The only tryptophan in HicA from Mimasvirus sits in a loop, between an aspartate and a serine, just ahead of a helix. That loop and the helices around it formed the site for an 83-residue helical minibinder.

Target sequence: MSVEKILSKMRQNKRDWSIQSLLTVARKLNIPFSNHRSSHYIFKYEGIIENLSIPENKKDIHPDYITKFLRFVDRVQELQSG

Starting binder: QLSETEQDLLYDFKNFLKDVENMSEEEQKEELKIRFNRYAKIMDAEELEEFYNRYLKKLPFKNPKLMKEVFEKVIKKLEEEEN

Co-folded model of the target and the binder:
Amino acid sequence: MSVEKILSKMRQNKRDWSIQSLLTVARKLNIPFSNHRSSHYIFKYEGIIENLSIPENKKDIHPDYITKFLRFVDRVQELQSG
Amino acid sequence: QLSETEQDLLYDFKNFLKDVENMSEEEQKEELKIRFNRYAKIMDAEELEEFYNRYLKKLPFKNPKLMKEVFEKVIKKLEEEEN
């Protein structure tokens, strides 16, 4: 599945996404990430000062974090297009 | 070979299998639905069917008929969404 199709689904409905979905998007967009002491994932990108921190969750990620993730991805894609 | 996404999903599914002995059949069915629906959000029907047949179907699960039943419902719905 293309990253554009996944992102379109996320923008339409921010519910019922897992951490694996966010990691899949990050890999497809070449966004580095690391797991900090099994407590949360840190997403970084060159040219973005503030890192994105998302709590590690074995269940669905809260929609507020999906919103933050989509904003981070928007900034990454802006930098990639320039 | 397993993609990194497939490795993550396979790890998630193996964690479910570790907990199965503590679940009723109804709990197992619900956990299977949740997981297959999550996988379907990042895989199209062809990708998900291949992942299931190559990797999930081979795992030691005590109720393979239940897993097949749940999977077939999820894949049918996904195919209908794709037209």
């Amino acid at each position: 599945m293309s990253v554009e199709k996944i992102l379109s689904k996320m923008r339409q409905n921010k519910r019922d996404w897992s951490i694996q979905s966010l990691l899949t998007v990050a890999r497809k967009l070449n966004i580095p990430f690391s797991n900090h002491r099994s407590s949360h994932y840190i997403f970084k990108y060159e040219g973005i000062i503030e890192n994105l921190s998302i709590p590690e969750n074995k269940k669905d990620i809260h929609p507020d974090y999906i919103t933050k993730f989509l904003r981070f991805v928007d900034r990454v894609q802006e930098l990639q297009s320039g | 070979q397993l993609s990194e996404t497939e490795q993550d999903l396979l790890y998630d599914f193996k964690n479910f299998l570790k907990d199965v002995e503590n679940m009723s059949e109804e709990e197992q069915k619900e956990e299977l639905k949740i997981r297959f629906n999550r996988y379907a959000k990042i895989m199209d029907a062809e990708e998900l069917e291949e992942f299931y047949n190559r990797y999930l179907k081979k795992l030691p699960f005590k109720n393979p008929k239940l897993m097949k039943e749940v999977f077939e419902k999820v894949i049918k719905k996904l195919e209908e969404e794709e037209n």

Every structure and binding outcome here came from a computer prediction, and none was measured. Each variant was built on the running best and compared with it. All substitutions were in the binder, whose first helix initially faced the target's Gln20, Thr24 and Arg27, while its second lay against the loop carrying the target's Trp17.

## Variant 1: position 42

The first substitution, p.Ile42Ala, shortened a side chain on binder helix 2 that packed against the target's Ile6 and Ser21. Predicted affinity was far lower, and no reliable binding orientation emerged. Alanine keeps only a methyl group, so it probably left a gap where isoleucine had supplied nonpolar bulk.

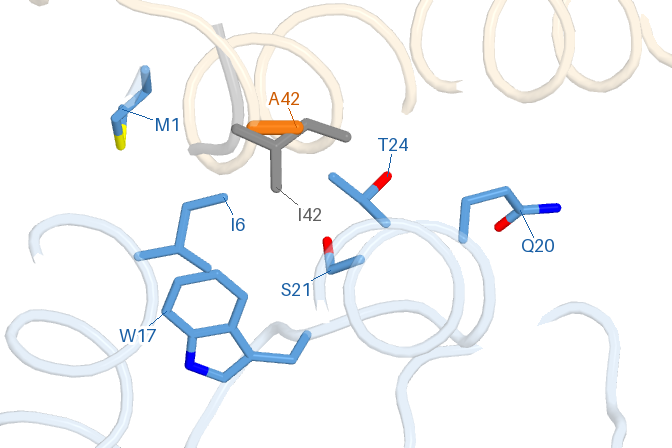
The site of p.Ile42Ala near the target's Ile6, Trp17, Ser21 and Thr24, with the old side chain gray, the new one orange and target residues blue. In every panel, a dashed line is a polar contact in that particular model; the text follows the consensus of the predictions, so the two can differ.

## Variant 2: positions 4 and 38

Here p.Glu4Gln came with p.Arg38Glu. The binder's Glu4 had packed against and formed a salt bridge with the target's Arg27, while its Arg38 had touched the target's Ser18 and paired with Asp60. The variant badly underperformed in silico and could not be placed with confidence. Neutralizing one charge and placing an acid near Asp60 could each have hurt, but their effects were not separable.

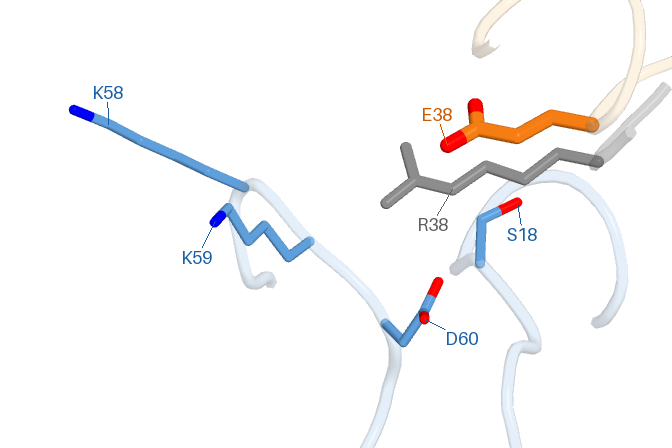
The p.Arg38Glu substitution beside the target's Ser18, Lys58, Lys59 and Asp60.

## Variant 3: positions 35 and 49

The substitutions p.Arg35Lys and p.Glu49Lys, in binder helices 2 and 3, replaced residues with no consistent target contact. Together they outperformed the starting design in silico, and both were carried forward. Neither lysine settled against the target, although the binder's Asp12 now packed against the target's Gln20. The contacts offered little explanation, and neither substitution could be credited alone.

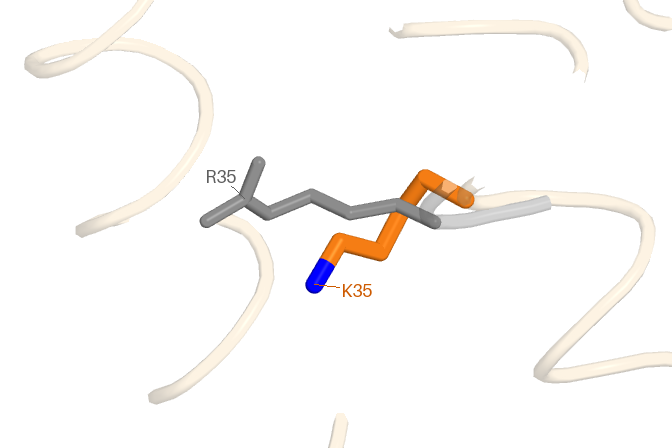
The p.Arg35Lys substitution, with no target residue near enough to draw.

## Variant 4: position 38

With p.Arg38Gln, a neutral amide replaced the arginine that paired with the target's Asp60. Predicted affinity was essentially unchanged, so arginine stayed. Glutamine formed a hydrogen bond to the backbone of the target's Lys59, which may have compensated for the missing salt bridge. Exposed ion pairs often contribute only modestly, because water competes for both partners.

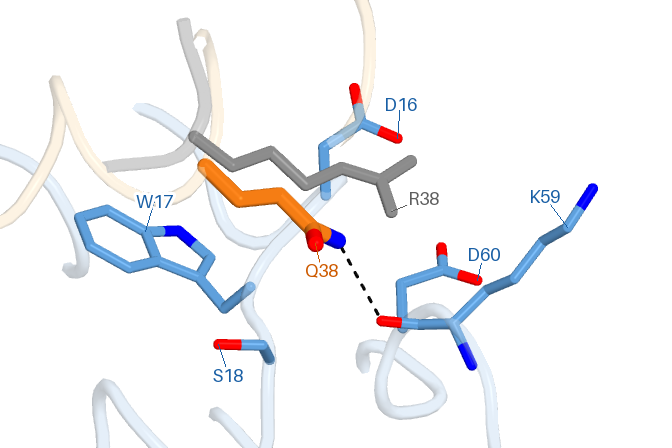
The p.Arg38Gln substitution near the target's Asp16, Ser18, Lys59 and Asp60.

## Variant 5: positions 4 and 41

This variant combined p.Glu4Arg with p.Lys41Trp. The binder's Glu4 had paired with the target's Arg27. Its Lys41 had lain against the target's Trp17 and hydrogen-bonded to the backbone of Arg15 and Asp16.

The combination fell far below the running best in predicted affinity, with no dependable model of the complex. Arginine could have repelled the target's Arg27, and a rigid indole was unlikely to reproduce lysine's backbone bonds. Either might have been enough.

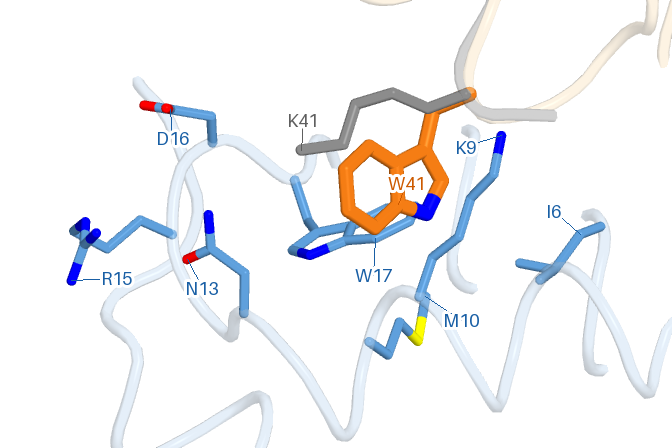
The p.Lys41Trp substitution, laid onto the earlier design's pose, near the target's Lys9, Arg15, Asp16 and Trp17.

## Variant 6: position 42

In the running best, the binder's Ile42 packed against the target's Ile6, Ser21 and Thr24. Changing it with p.Ile42Thr produced a variant that underperformed in silico by a wide margin.

Threonine still touched the same residues, and the backbone of the binder's Lys41 even gained a hydrogen bond to the target's Lys9. Touching was apparently not enough. Threonine is branched like isoleucine but smaller and polar, so it probably filled the space less well and placed a hydroxyl where hydrocarbon was preferred.

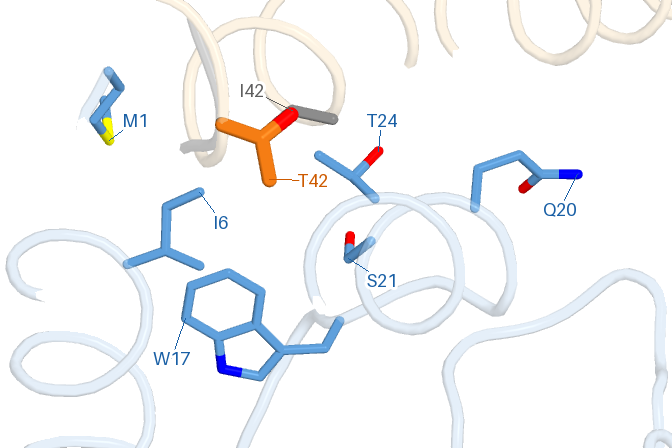
The p.Ile42Thr substitution among the target's Ile6, Trp17, Ser21 and Thr24.

## Variant 7: position 42

Next, p.Ile42Gly removed the side chain that rested on the target's Ile6, Ser21 and Thr24. Predicted affinity was again much lower, and the binder found no convincing placement. Glycine can weaken a helix, but lost nonpolar packing was the likelier common cause, since helix-friendly alanine had also fared poorly.

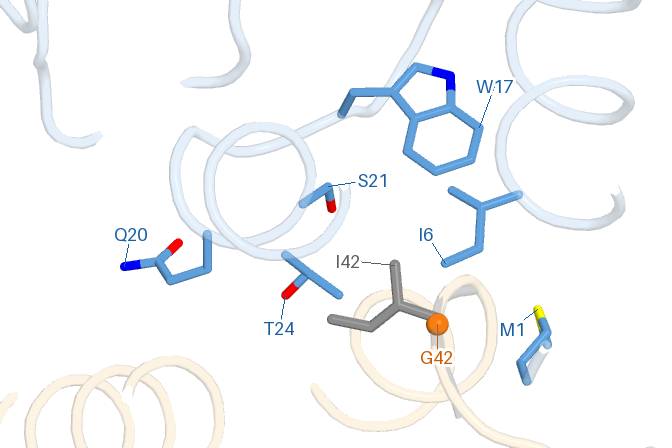
The p.Ile42Gly substitution, laid onto the earlier design's pose, near the target's Ile6, Ser21 and Thr24.

## Variant 8: positions 9 and 19

Binder helix 1 received p.Leu9Met and p.Asp19Ser. Leu9 had packed against the target's Gln20, and Asp19 had only grazed the target's Lys58. The pair performed on a par with the running best in silico and was not kept. Methionine preserved the Gln20 packing, as might be expected of a similarly sized nonpolar residue, while serine made no lasting contact.

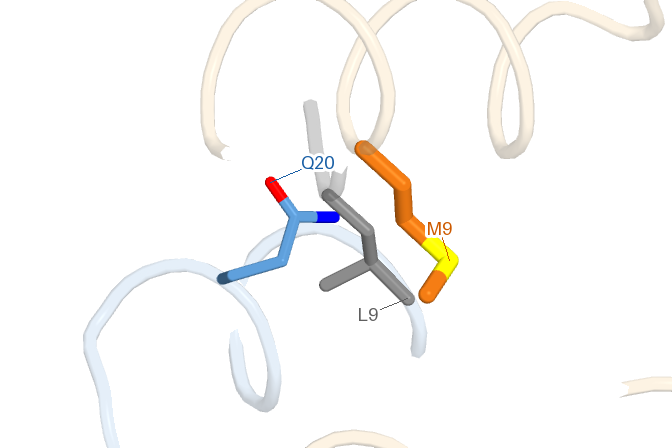
The p.Leu9Met substitution beside the target's Gln20.

## Variant 9: position 47

The substitution p.Glu47Gln altered a residue in binder helix 3 that hydrogen-bonded to the backbone of the target's Met1. Despite the near-identical shape, predicted affinity dropped sharply, and the binding orientation became uncertain.

That pointed to the charge. A carboxylate is a stronger hydrogen-bond acceptor than an amide, and it may also have been attracted to the positive amino terminus. If the natural protein extends beyond the sequence shown, that attraction might not carry over.

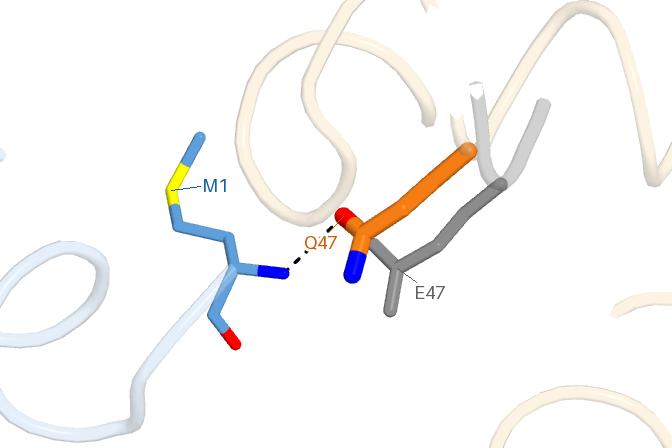
The p.Glu47Gln substitution beside the target's Met1.

## Variant 10: positions 19 and 41

Here p.Asp19Glu lengthened the acid that brushed the target's Lys58, and p.Lys41Val replaced the lysine that met the target's Trp17 and the Arg15 and Asp16 backbone. The variant strongly underperformed in silico.

Glutamate's contact remained marginal. Valine still packed against Trp17 but could not make the backbone bonds, although the binder's Arg38 gained packing and a backbone hydrogen bond with the target's Asp16. Valine was the stronger suspect, though this pair could not establish that.

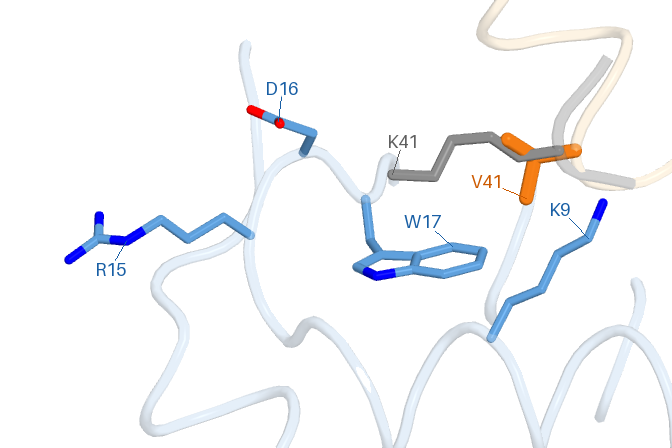
The p.Lys41Val substitution near the target's Lys9, Arg15, Asp16 and Trp17.

## Variant 11: position 41

On its own, p.Lys41Ile tested the same lysine, with its Trp17 packing and its bonds to the target's loop backbone. Much lower predicted affinity followed, with no trustworthy binding geometry.

Lysine seemed to do two jobs: its methylene chain lay against the tryptophan while its ammonium tip donated hydrogen bonds to backbone carbonyls. Isoleucine, like valine and tryptophan, offered nonpolar surface without that flexible, charged tip.

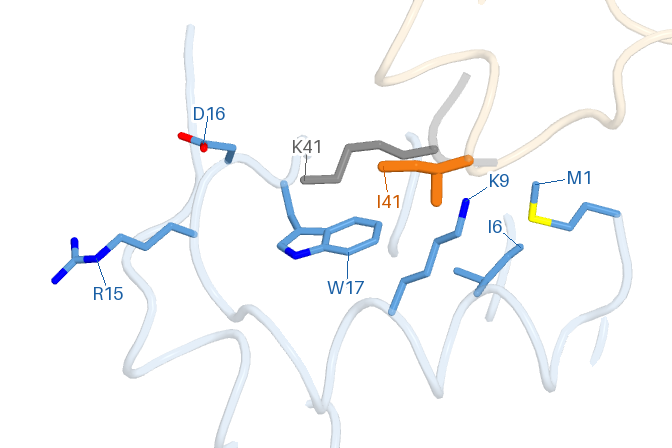
The p.Lys41Ile substitution near the target's Ile6, Lys9, Arg15, Asp16 and Trp17.

## Variant 12: position 5

On binder helix 1, p.Thr5Ile replaced a threonine that hydrogen-bonded to and packed against the target's Thr24. This variant outperformed the running best in silico and took its place.

Isoleucine gave up the hydrogen bond but packed against the target's Thr24, Arg27 and Lys28. Elsewhere, the binder's Arg38 gained packing and a salt bridge with the target's Asp16. Arginine and lysine have long hydrocarbon stems, so this charged-looking patch probably offered a useful nonpolar surface.

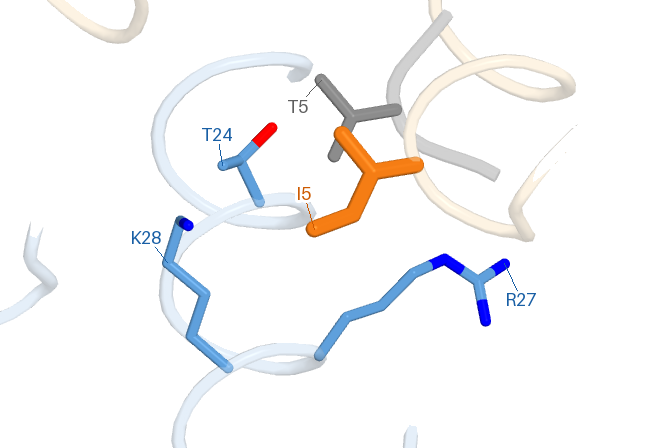
The p.Thr5Ile substitution beside the target's Thr24, Arg27 and Lys28.

## Variant 13: position 38

The substitution p.Arg38Gln returned on the new background, where arginine packed against the target's Asp16 and formed salt bridges with both Asp16 and Asp60. Predicted affinity stayed about level, and arginine was retained. Glutamine simply rested against the target's Ser18, suggesting again that those ion pairs added little net benefit.

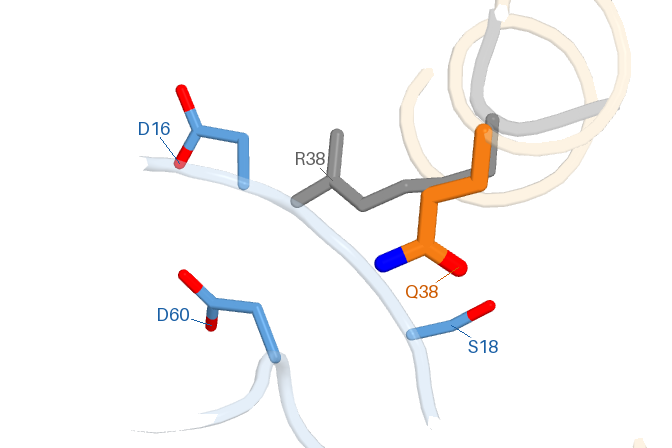
The p.Arg38Gln substitution near the target's Asp16, Ser18 and Asp60.

## Variant 14: positions 44 and 47

Tyrosines entered through p.Asp44Tyr and p.Glu47Tyr. Asp44, in a binder loop, had only skimmed the target's Met1, whereas Glu47 had bonded to its backbone. In silico, the variant underperformed heavily and lacked a credible docked position. Losing the carboxylate at 47 fitted the earlier glutamine result, though added bulk or the loss of Asp44 could also have contributed.

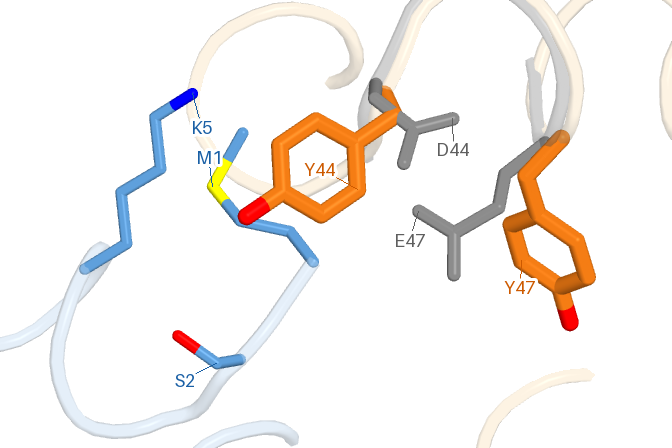
The p.Asp44Tyr and p.Glu47Tyr substitutions, laid onto the earlier design's pose, near the target's Met1, Ser2 and Lys5.

## Variant 15: position 34

With p.Ile34His, a polar ring replaced a residue on binder helix 2 that had no persistent target contact. Predicted affinity was higher, and this became the running best.

Histidine hydrogen-bonded to the target's Asp60. The binder's Lys41 also gained packing against the target's Asp16 and a backbone hydrogen bond to Lys9. An imidazole can donate a hydrogen bond to a carboxylate, so it plausibly put an idle position to work.

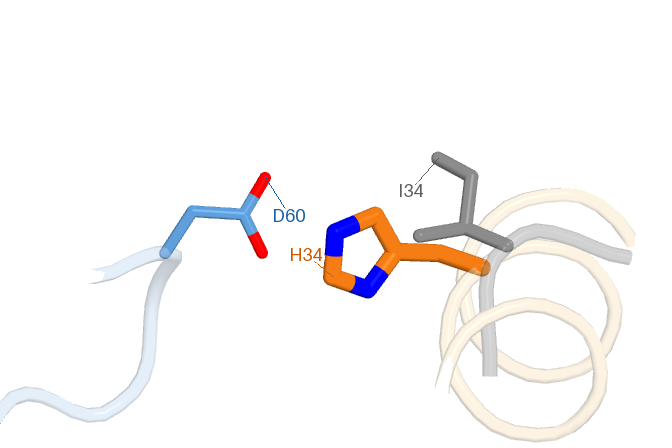
The p.Ile34His substitution beside the target's Asp60.

## Variant 16: position 3

The substitution p.Ser3Thr added a methyl group to a loop residue near the start of the binder, which had no regular contact with the target. It made no appreciable difference to predicted affinity and was dropped. Threonine did not engage the target either, which probably explained the indifference.

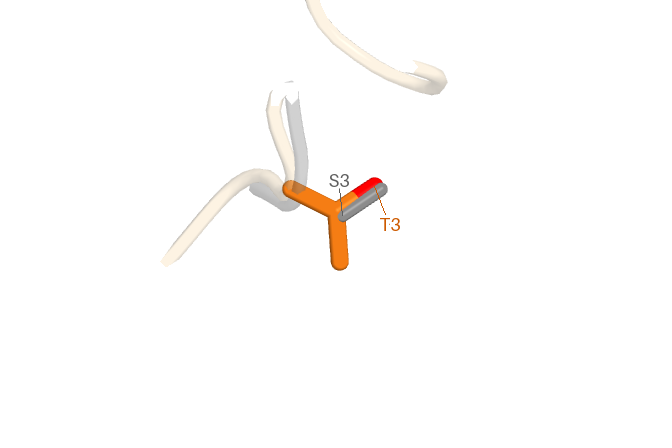
The p.Ser3Thr substitution, with no target residue close enough to show.

## Variant 17: position 8

In p.Asp8Tyr, an aromatic ring replaced the helix 1 acid that formed a salt bridge with the target's Arg27. The variant underperformed the running best in silico.

Tyrosine packed against the target's Leu23, and the binder's Asp12 gained a hydrogen bond to the target's Gln20. However, the salt bridge was gone, and the binder's Glu4 no longer packed against Arg27. The new contacts apparently did not repay the weaker hold on that arginine.

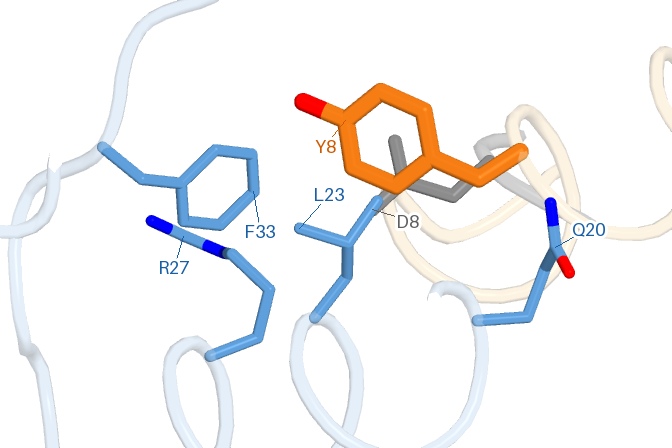
The p.Asp8Tyr substitution near the target's Gln20, Leu23, Arg27 and Phe33.

## Variant 18: position 5

The reversion p.Ile5Thr removed the isoleucine lying against the target's Thr24, Arg27 and Lys28. Predicted affinity was lower, so isoleucine stayed.

Threonine recovered its hydrogen bond to Thr24 but packed against that residue alone. Farther away, the binder's His34 lost its bond to the target's Asp60, and its Arg38 lost the salt bridge and backbone bond to Asp16. Packing at position 5 may therefore have helped seat the whole binder.

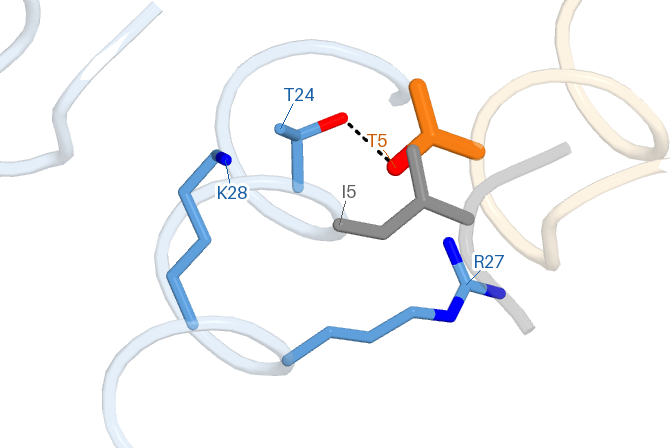
The p.Ile5Thr substitution beside the target's Thr24, Arg27 and Lys28.

## What the predictions favored

The overall best was variant 15, carrying p.Thr5Ile, p.Ile34His, p.Arg35Lys and p.Glu49Lys. It far outperformed the starting design in silico, with a confidently modelled interface.

Final binder: QLSEIEQDLLYDFKNFLKDVENMSEEEQKEELKHKFNRYAKIMDAEELKEFYNRYLKKLPFKNPKLMKEVFEKVIKKLEEEEN

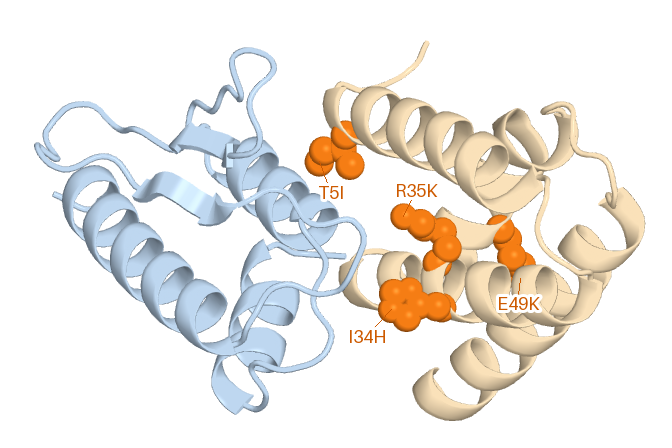
The final complex, with the target pale blue, the binder pale orange and side chains that differ from the start shown as orange spheres.

The predictions favored nonpolar bulk at two binder positions: Ile42 against the target's Ile6, Ser21 and Thr24, and Ile5 against its Thr24, Arg27 and Lys28. They also favored Lys41, long and positively charged, for the target's Trp17 and loop backbone, an acid at 47 for the target's Met1, and histidine at 34 for its Asp60.

Around the target's Arg27, the models preferred an acid at binder position 8 and probably at 4, although Glu4 was never changed alone. Binder position 38 accepted arginine or glutamine, and position 3 accepted serine or threonine. The lysines at 35 and 49 were supported only as a pair.

The changes to avoid, on these predictions, were smaller or polar side chains at 42, threonine at 5, hydrophobic replacements at 41, and loss of the negative charge at 47 or 8.